Q: The target is the two-component-system connector protein AriR, from Enterobacterales.

Target sequence: MSEKIDIHSALYDTELAQYFRRAGDMLAEESALLGTIIRNIVAEDGHLTNKAIILSLINALELTSDAAQADRIYKTLEIVVNHTLDDV

Starting minibinder sequence: SKRRSGLRFLKLMKKNGALDTLATALRKYLAARGDGKTKRRFRIILKAYKKVNDPKVAEAVRAAEKEIEDDTNEEVDALIQVMLEMIKELN

The two are predicted to dock like this:
Amino acid sequence: MSEKIDIHSALYDTELAQYFRRAGDMLAEESALLGTIIRNIVAEDGHLTNKAIILSLINALELTSDAAQADRIYKTLEIVVNHTLDDV
Amino acid sequence: SKRRSGLRFLKLMKKNGALDTLATALRKYLAARGDGKTKRRFRIILKAYKKVNDPKVAEAVRAAEKEIEDDTNEEVDALIQVMLEMIKELN
């Protein structure tokens, strides 16, 4: 059983995964950050939701003291929010 | 009207246990202010909160989104500063 999950395997064929795929290396740091978050969610909860991703990004933003990392988290949050569906 | 709507929004966030997280996100957001992205960043925070909270919070977020729709970055920045002061009063 692999403990390493990336966004492409966890989010197979979603608009979010396609967006990161199209961006390639331009969003490599954001993709890696999101992959780490997804791995942690799956490890804790056993499943993945868009709400859990968003809450984890907000929490990461709250905990970071590094400005560059905050910018990466904020950019990742923007991408996730803009590329996931609302229930309404 | 915006001050009253903002206070109502903040009270609802407090009732749902989301106020401290919002305050932290707004403080970190304001640390980067002056780069012309204040409104964009605030809208992203609002969108995130709409997606993660119950329907009453989502409804209040939609109202807040509409209220700032035509605001400038400077007007949103001023609103955020007022909201942070209100958060101090609510805590």

A: All structures and outcomes here are computed predictions, not experimental measurements.

Q: The first variant is F42I+I44T+V52A, in the binder's third helix. I44 packs against target Y74, L77 and E78, V52 sits against target K51, I54 and L55, and F42 has no consistent target contact. Does this bring about stronger predicted binding than that of the reference, the starting design?

A: No, predicted binding weakens greatly, and the variant has no reliable placement on the target. The smaller side chains at 44 and 52 may give up hydrophobic packing, while F42I may disturb the binder's fold. Their shares of the loss cannot be separated.

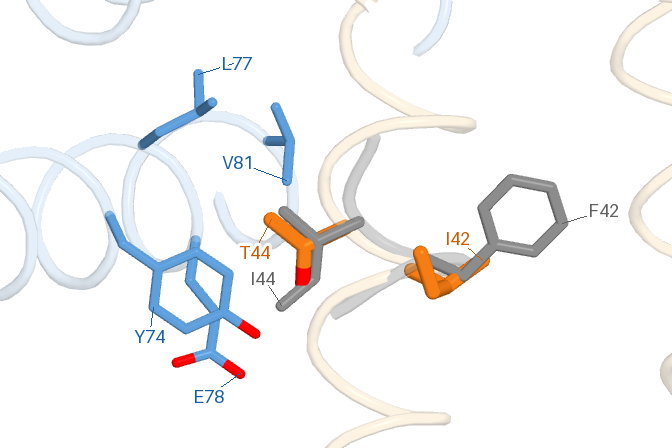
Binder edits I44T and F42I beside target Y74, L77, E78 and V81, with old side chains gray, new ones orange and target residues blue. In every panel, a dashed line is a polar contact in that particular model; the text counts only contacts that most of the models share.

Q: Binder R40, in the same helix, forms a salt bridge with target E78. Tighter or looser binding after R40H?

A: Neither, really, in the prediction, so the reference stays. H40 hydrogen-bonds to target E78, which suggests that a polar contact can stand in for the charge pair.

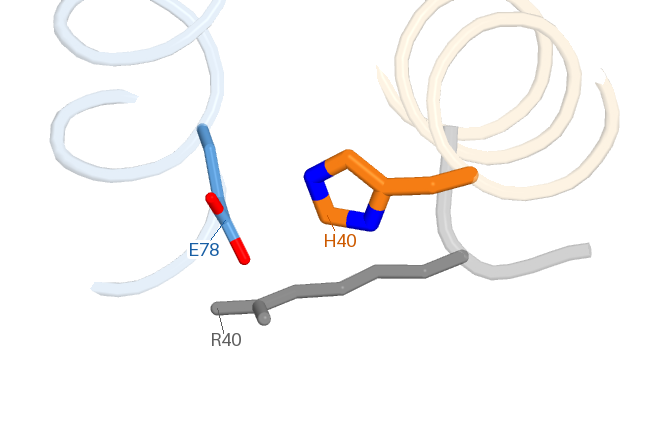
Binder edit R40H beside target E78.

Q: Binder T24, in helix 2, rests against target E62. In helix 3, K47 touches target V81 and hydrogen-bonds to N82. Binder K51 lies against target I54 and V81, hydrogen-bonds to the T84 backbone and pairs with D86. Is T24H+K47I+K51N bad news for binding?

A: Yes, predicted binding suffers badly, and no dependable bound arrangement emerges. Asparagine is short and neutral, so it probably cannot replace both the packing and the charge of binder K51, though either other edit could also be responsible.

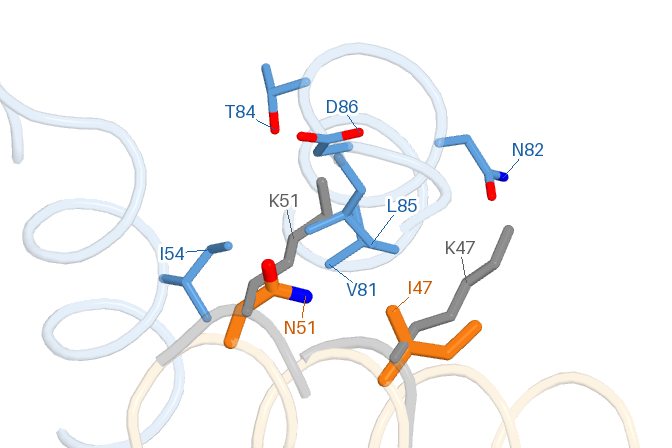
Binder edits K51N and K47I near target I54, V81, N82, T84 and D86.

Q: Binder T24 and K28 both touch target E62 from helix 2, and K28 hydrogen-bonds to the backbone of target T64. R41, in helix 3, meets target Y74 through packing and a backbone hydrogen bond. Would T24N+K28W+R41L bind more weakly than the reference, or more strongly?

A: More weakly, most likely. The predicted placement is too uncertain to show new contacts. Removing two positive charges near an acidic surface may hurt, as may the bulk of tryptophan.

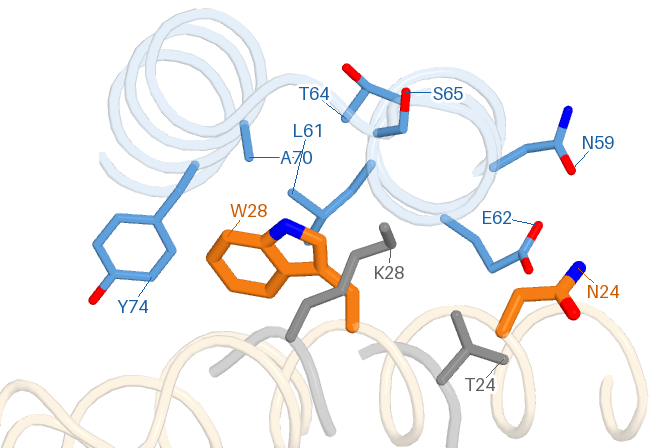
Binder edits K28W and T24N near target L61, E62, T64 and S65.

Q: Binder F42 makes no lasting contact with the target. What would you expect F42Q alone to do to binding strength, if anything?

A: Probably weaken it, by a large predicted margin, with no settled position on the target. Interface contacts do not explain this. Phenylalanine may support helix 3 from within the binder's core, a role that polar glutamine, and perhaps the earlier isoleucine, fills poorly.

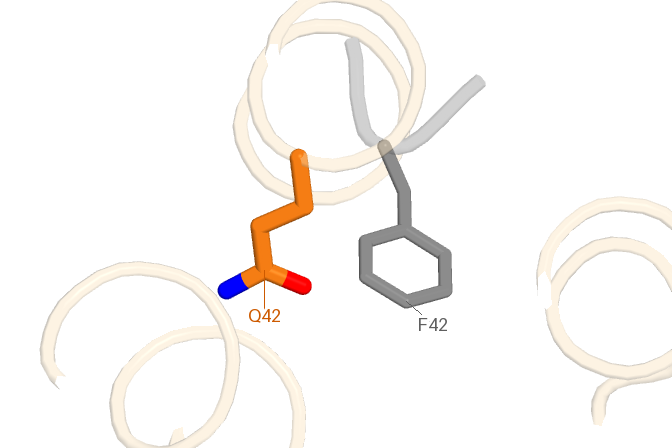
Binder edit F42Q, with no target residue close enough to be drawn.

Q: Back to binder R40 and its salt bridge with target E78. Classify binding after R40K as increased, decreased or unchanged.

A: Essentially unchanged, as computed, and the reference keeps R40. Lysine preserves the salt bridge. Since arginine, histidine and lysine fare alike, the exact partner offered to target E78 seems to matter little.

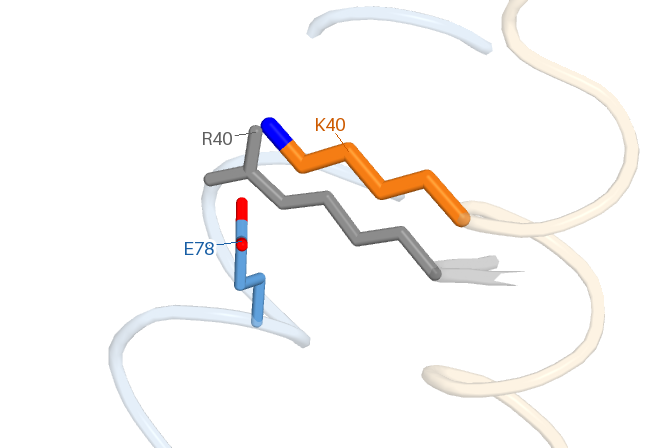
Binder edit R40K beside target E78.

Q: Binder A64 sits in helix 4, with no regular target contact. Does A64I bring about stronger binding than that of the reference?

A: Yes, stronger binding is predicted, and this variant becomes the reference. I64 has no regular target contact either, so the effect is presumably indirect. A larger hydrophobic side chain may fill space between the binder's helices and steady the binding face.

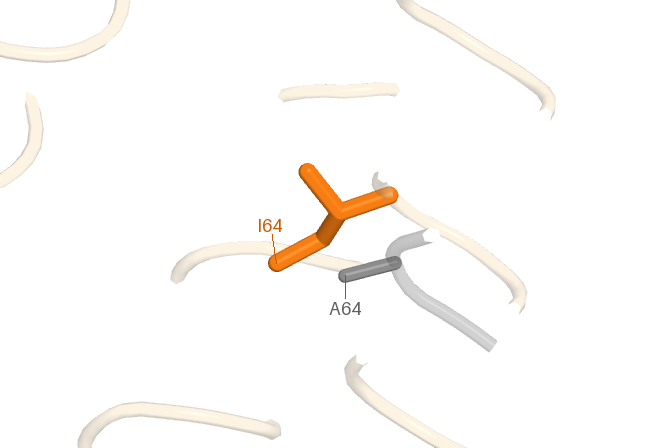
Binder edit A64I, with no target residue near enough to appear.

Q: In this reference, binder Y29 in helix 2 touches target L61, and R41 pairs with target D71 while leaning on Y74. Binder K51 still meets target I54, V81, T84 and D86. Tighter or looser after Y29N+R41E+K51E?

A: Much looser, by prediction. N29 loses its hold on the target, and E41 keeps target Y74 but loses the salt bridge. E51 still touches target I54, but puts a negative charge near target D86 and D87. Repulsion and lost contacts plausibly add up, though no edit is isolated.

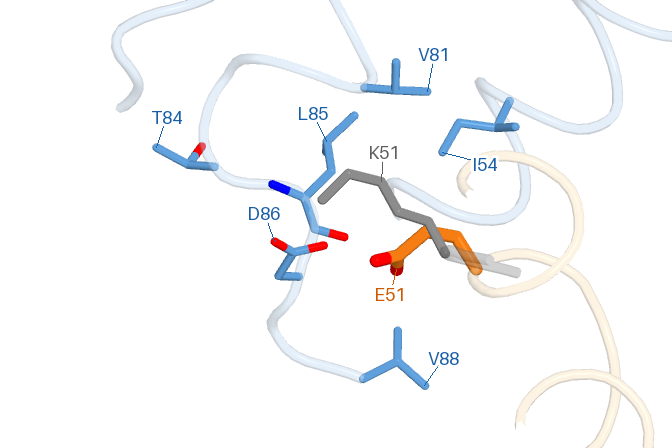
Binder edit K51E near target I54, V81, T84 and D86.

Q: Along binder helix 3, R41 engages target D71 and Y74, K47 touches target V81, and A48 sits against target L77. Is R41A+K47R+A48K bad news for binding?

A: Yes, modelled binding suffers severely, leaving no trustworthy picture of the complex. A48K may force a long, charged side chain into a snug hydrophobic site, and alanine at 41 cannot form a salt bridge. Any of the three edits could contribute.

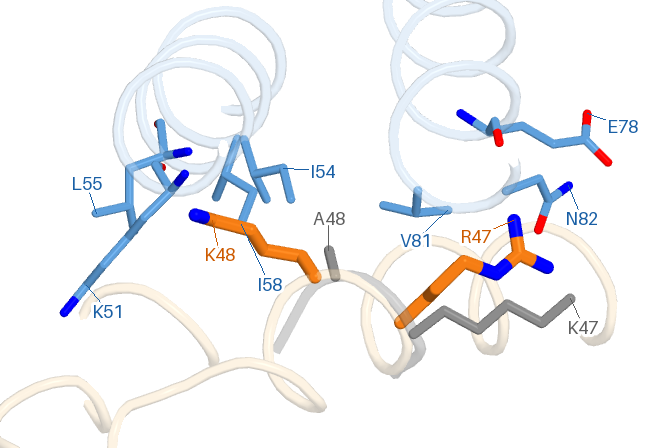
Binder edits A48K and K47R, overlaid on the reference pose, near target I54, I58, V81 and N82.

Q: Binder A25, in helix 2, has no stable contact with the target. Would the A25L variant bind more weakly than the reference, or more strongly?

A: Far more strongly, according to the prediction, and it becomes the reference, keeping A64I. L25 packs against target L61 and E62. Leucine apparently spans a gap that alanine leaves open, reaching the target's leucine and the nonpolar stem of its glutamate.

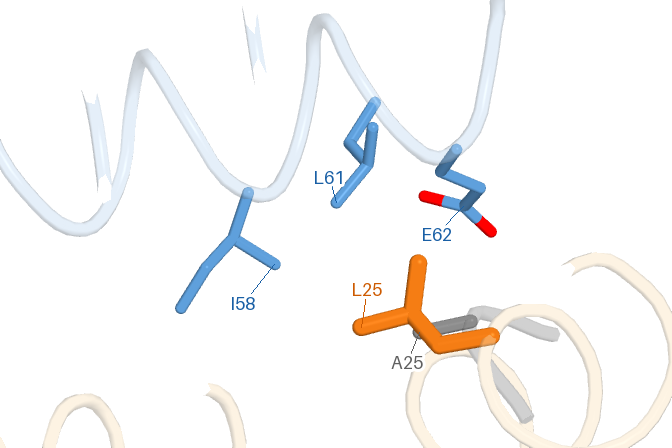
Binder edit A25L beside target I58, L61 and E62.

Q: One helical turn away, binder T21 both touches and hydrogen-bonds to target E62. What would you expect T21N to do to binding?

A: Probably weaken it, the prediction says, so T21 stays. N21 still touches target E62, but the hydrogen bond is gone. Asparagine can donate such bonds too, so the likely problem is geometry: threonine holds its hydroxyl where the glutamate can reach it.

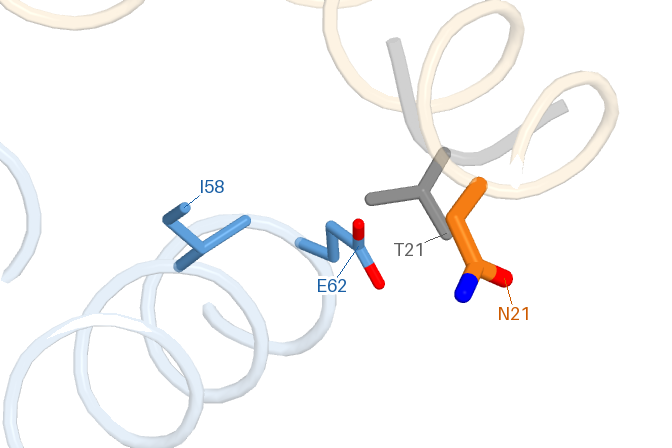
Binder edit T21N beside target I58 and E62.

Q: Binder V52 nestles against target K51, I54 and L55, with a backbone hydrogen bond to that lysine. Classify binding after V52D as increased, decreased or unchanged.

A: Decreased, as modelled. D52 gains a salt bridge with target K51 but loses valine's contacts. The charge pair apparently does not make up for leaving the hydrophobic patch without a nonpolar partner.

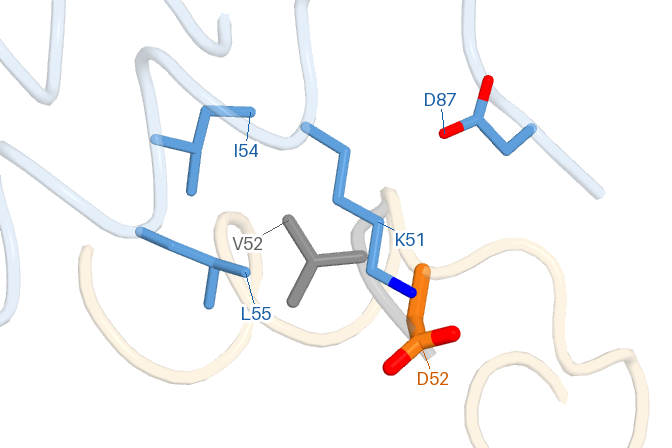
Binder edit V52D near target K51, I54, L55 and D87.

Q: Binder I44 lies against target Y74, L77 and E78. Does I44R bring about stronger binding than that of the reference?

A: No, predicted binding weakens sharply, and the binder's placement becomes unreliable. Although target E78 could offer a charge partner, the site is largely hydrophobic, and burying arginine there is probably costly. The earlier variant containing I44T is consistent with a need for nonpolar packing.

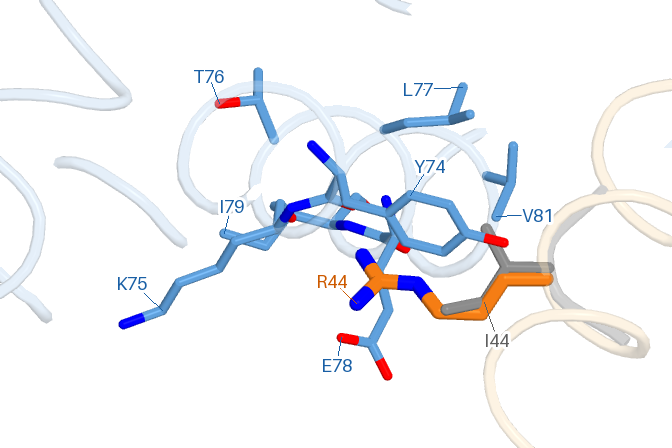
Binder edit I44R, overlaid on the reference pose, near target Y74, L77, E78 and V81.

Q: Binder Y29 now rests on target Y74, while binder D77 and Q81, in helix 5, have no persistent target contacts. Tighter or looser after Y29I+D77A+Q81E?

A: Tighter, by prediction, and all three edits join the reference. I29 only grazes target Y74, and binder A77 and E81 still lack persistent target contacts, but binder K28 gains packing against target E62. A subtle repositioning of helix 2 might be involved. The contacts do not clearly explain the gain or single out an edit.

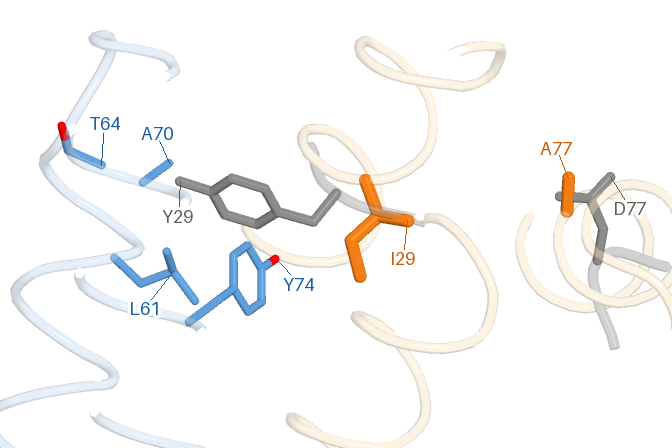
Binder edits Y29I and D77A, shown with target L61, T64, A70 and Y74.

Q: In binder helix 3, K47 touches target V81, A48 fits against target I58 and L77, and Y49 also meets target I58. Is K47Y+A48G+Y49V bad news for binding?

A: No, it is neutral news: predicted binding is about the same, and the reference stays. Y47 packs against target V81 and N82, G48 just brushes target I54, I58 and V81, and V49 makes no lasting contact. Added packing at 47 may offset the losses, or each edit may simply matter little.

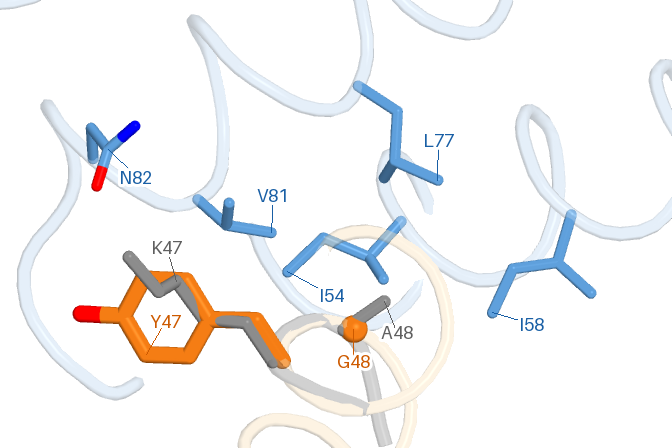
Binder edits A48G and K47Y near target I54, I58, L77, V81 and N82.

Q: Binder T24 touches target E62, G34 lies in a loop without a regular target contact, and R41 engages target D71 and Y74. Would T24S+G34S+R41Q bind more weakly than the reference, or more strongly?

A: Probably neither; the predictions are roughly equal, and the edits are not kept. S24 still touches target E62, and S34 adds no steady contact. Q41 packs against target Y74 without the salt bridge to D71, suggesting that this bridge is dispensable here.

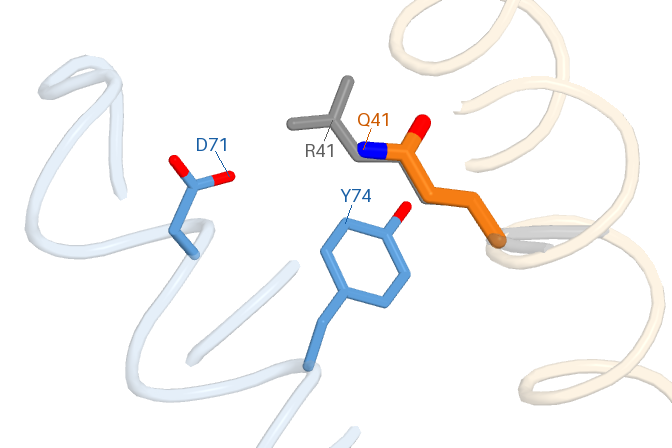
Binder edit R41Q beside target D71 and Y74.

Q: Which design is best overall?

A: The one carrying A25L+Y29I+A64I+D77A+Q81E. It is predicted to bind far better than the start, with a confidently modelled interface.

Its sequence: SKRRSGLRFLKLMKKNGALDTLATLLRKILAARGDGKTKRRFRIILKAYKKVNDPKVAEAVRAIEKEIEDDTNEEVAALIEVMLEMIKELN

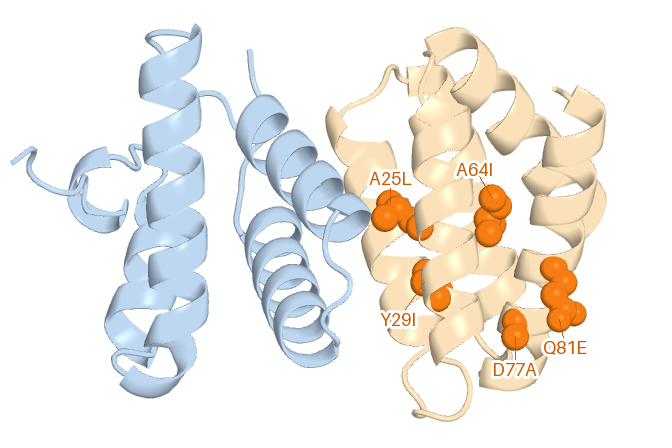
The whole final complex, with the target pale blue, the binder pale orange and side chains that differ from the start as orange spheres.

Q: What does this target want from a binder?

A: The predictions favor hydrophobic side chains from helices 2 and 3 laid along the target's helical face: binder L25 against target L61 and E62, I44 against target Y74, L77 and E78, and V52 against target K51, I54 and L55. Binder position 48, facing target I58 and L77, appears to suit a small residue.

Around that center, they favor binder T21 hydrogen-bonding to target E62 and, judging only from combined edits, binder K51 pairing with target D86. Binder position 40 accepts arginine, lysine or histidine, and positions 24, 41, 47 and 49 tolerate some substitutions in combination. Behind the interface, they favor F42 and I64, probably for supporting the binder's fold.

They argue against charges at binder 44 and 52, even with an opposite charge nearby, and against a polar residue at 42. Less certainly, they also disfavor a long, charged side chain at 48 and an acidic one at 51, next to target D86 and D87.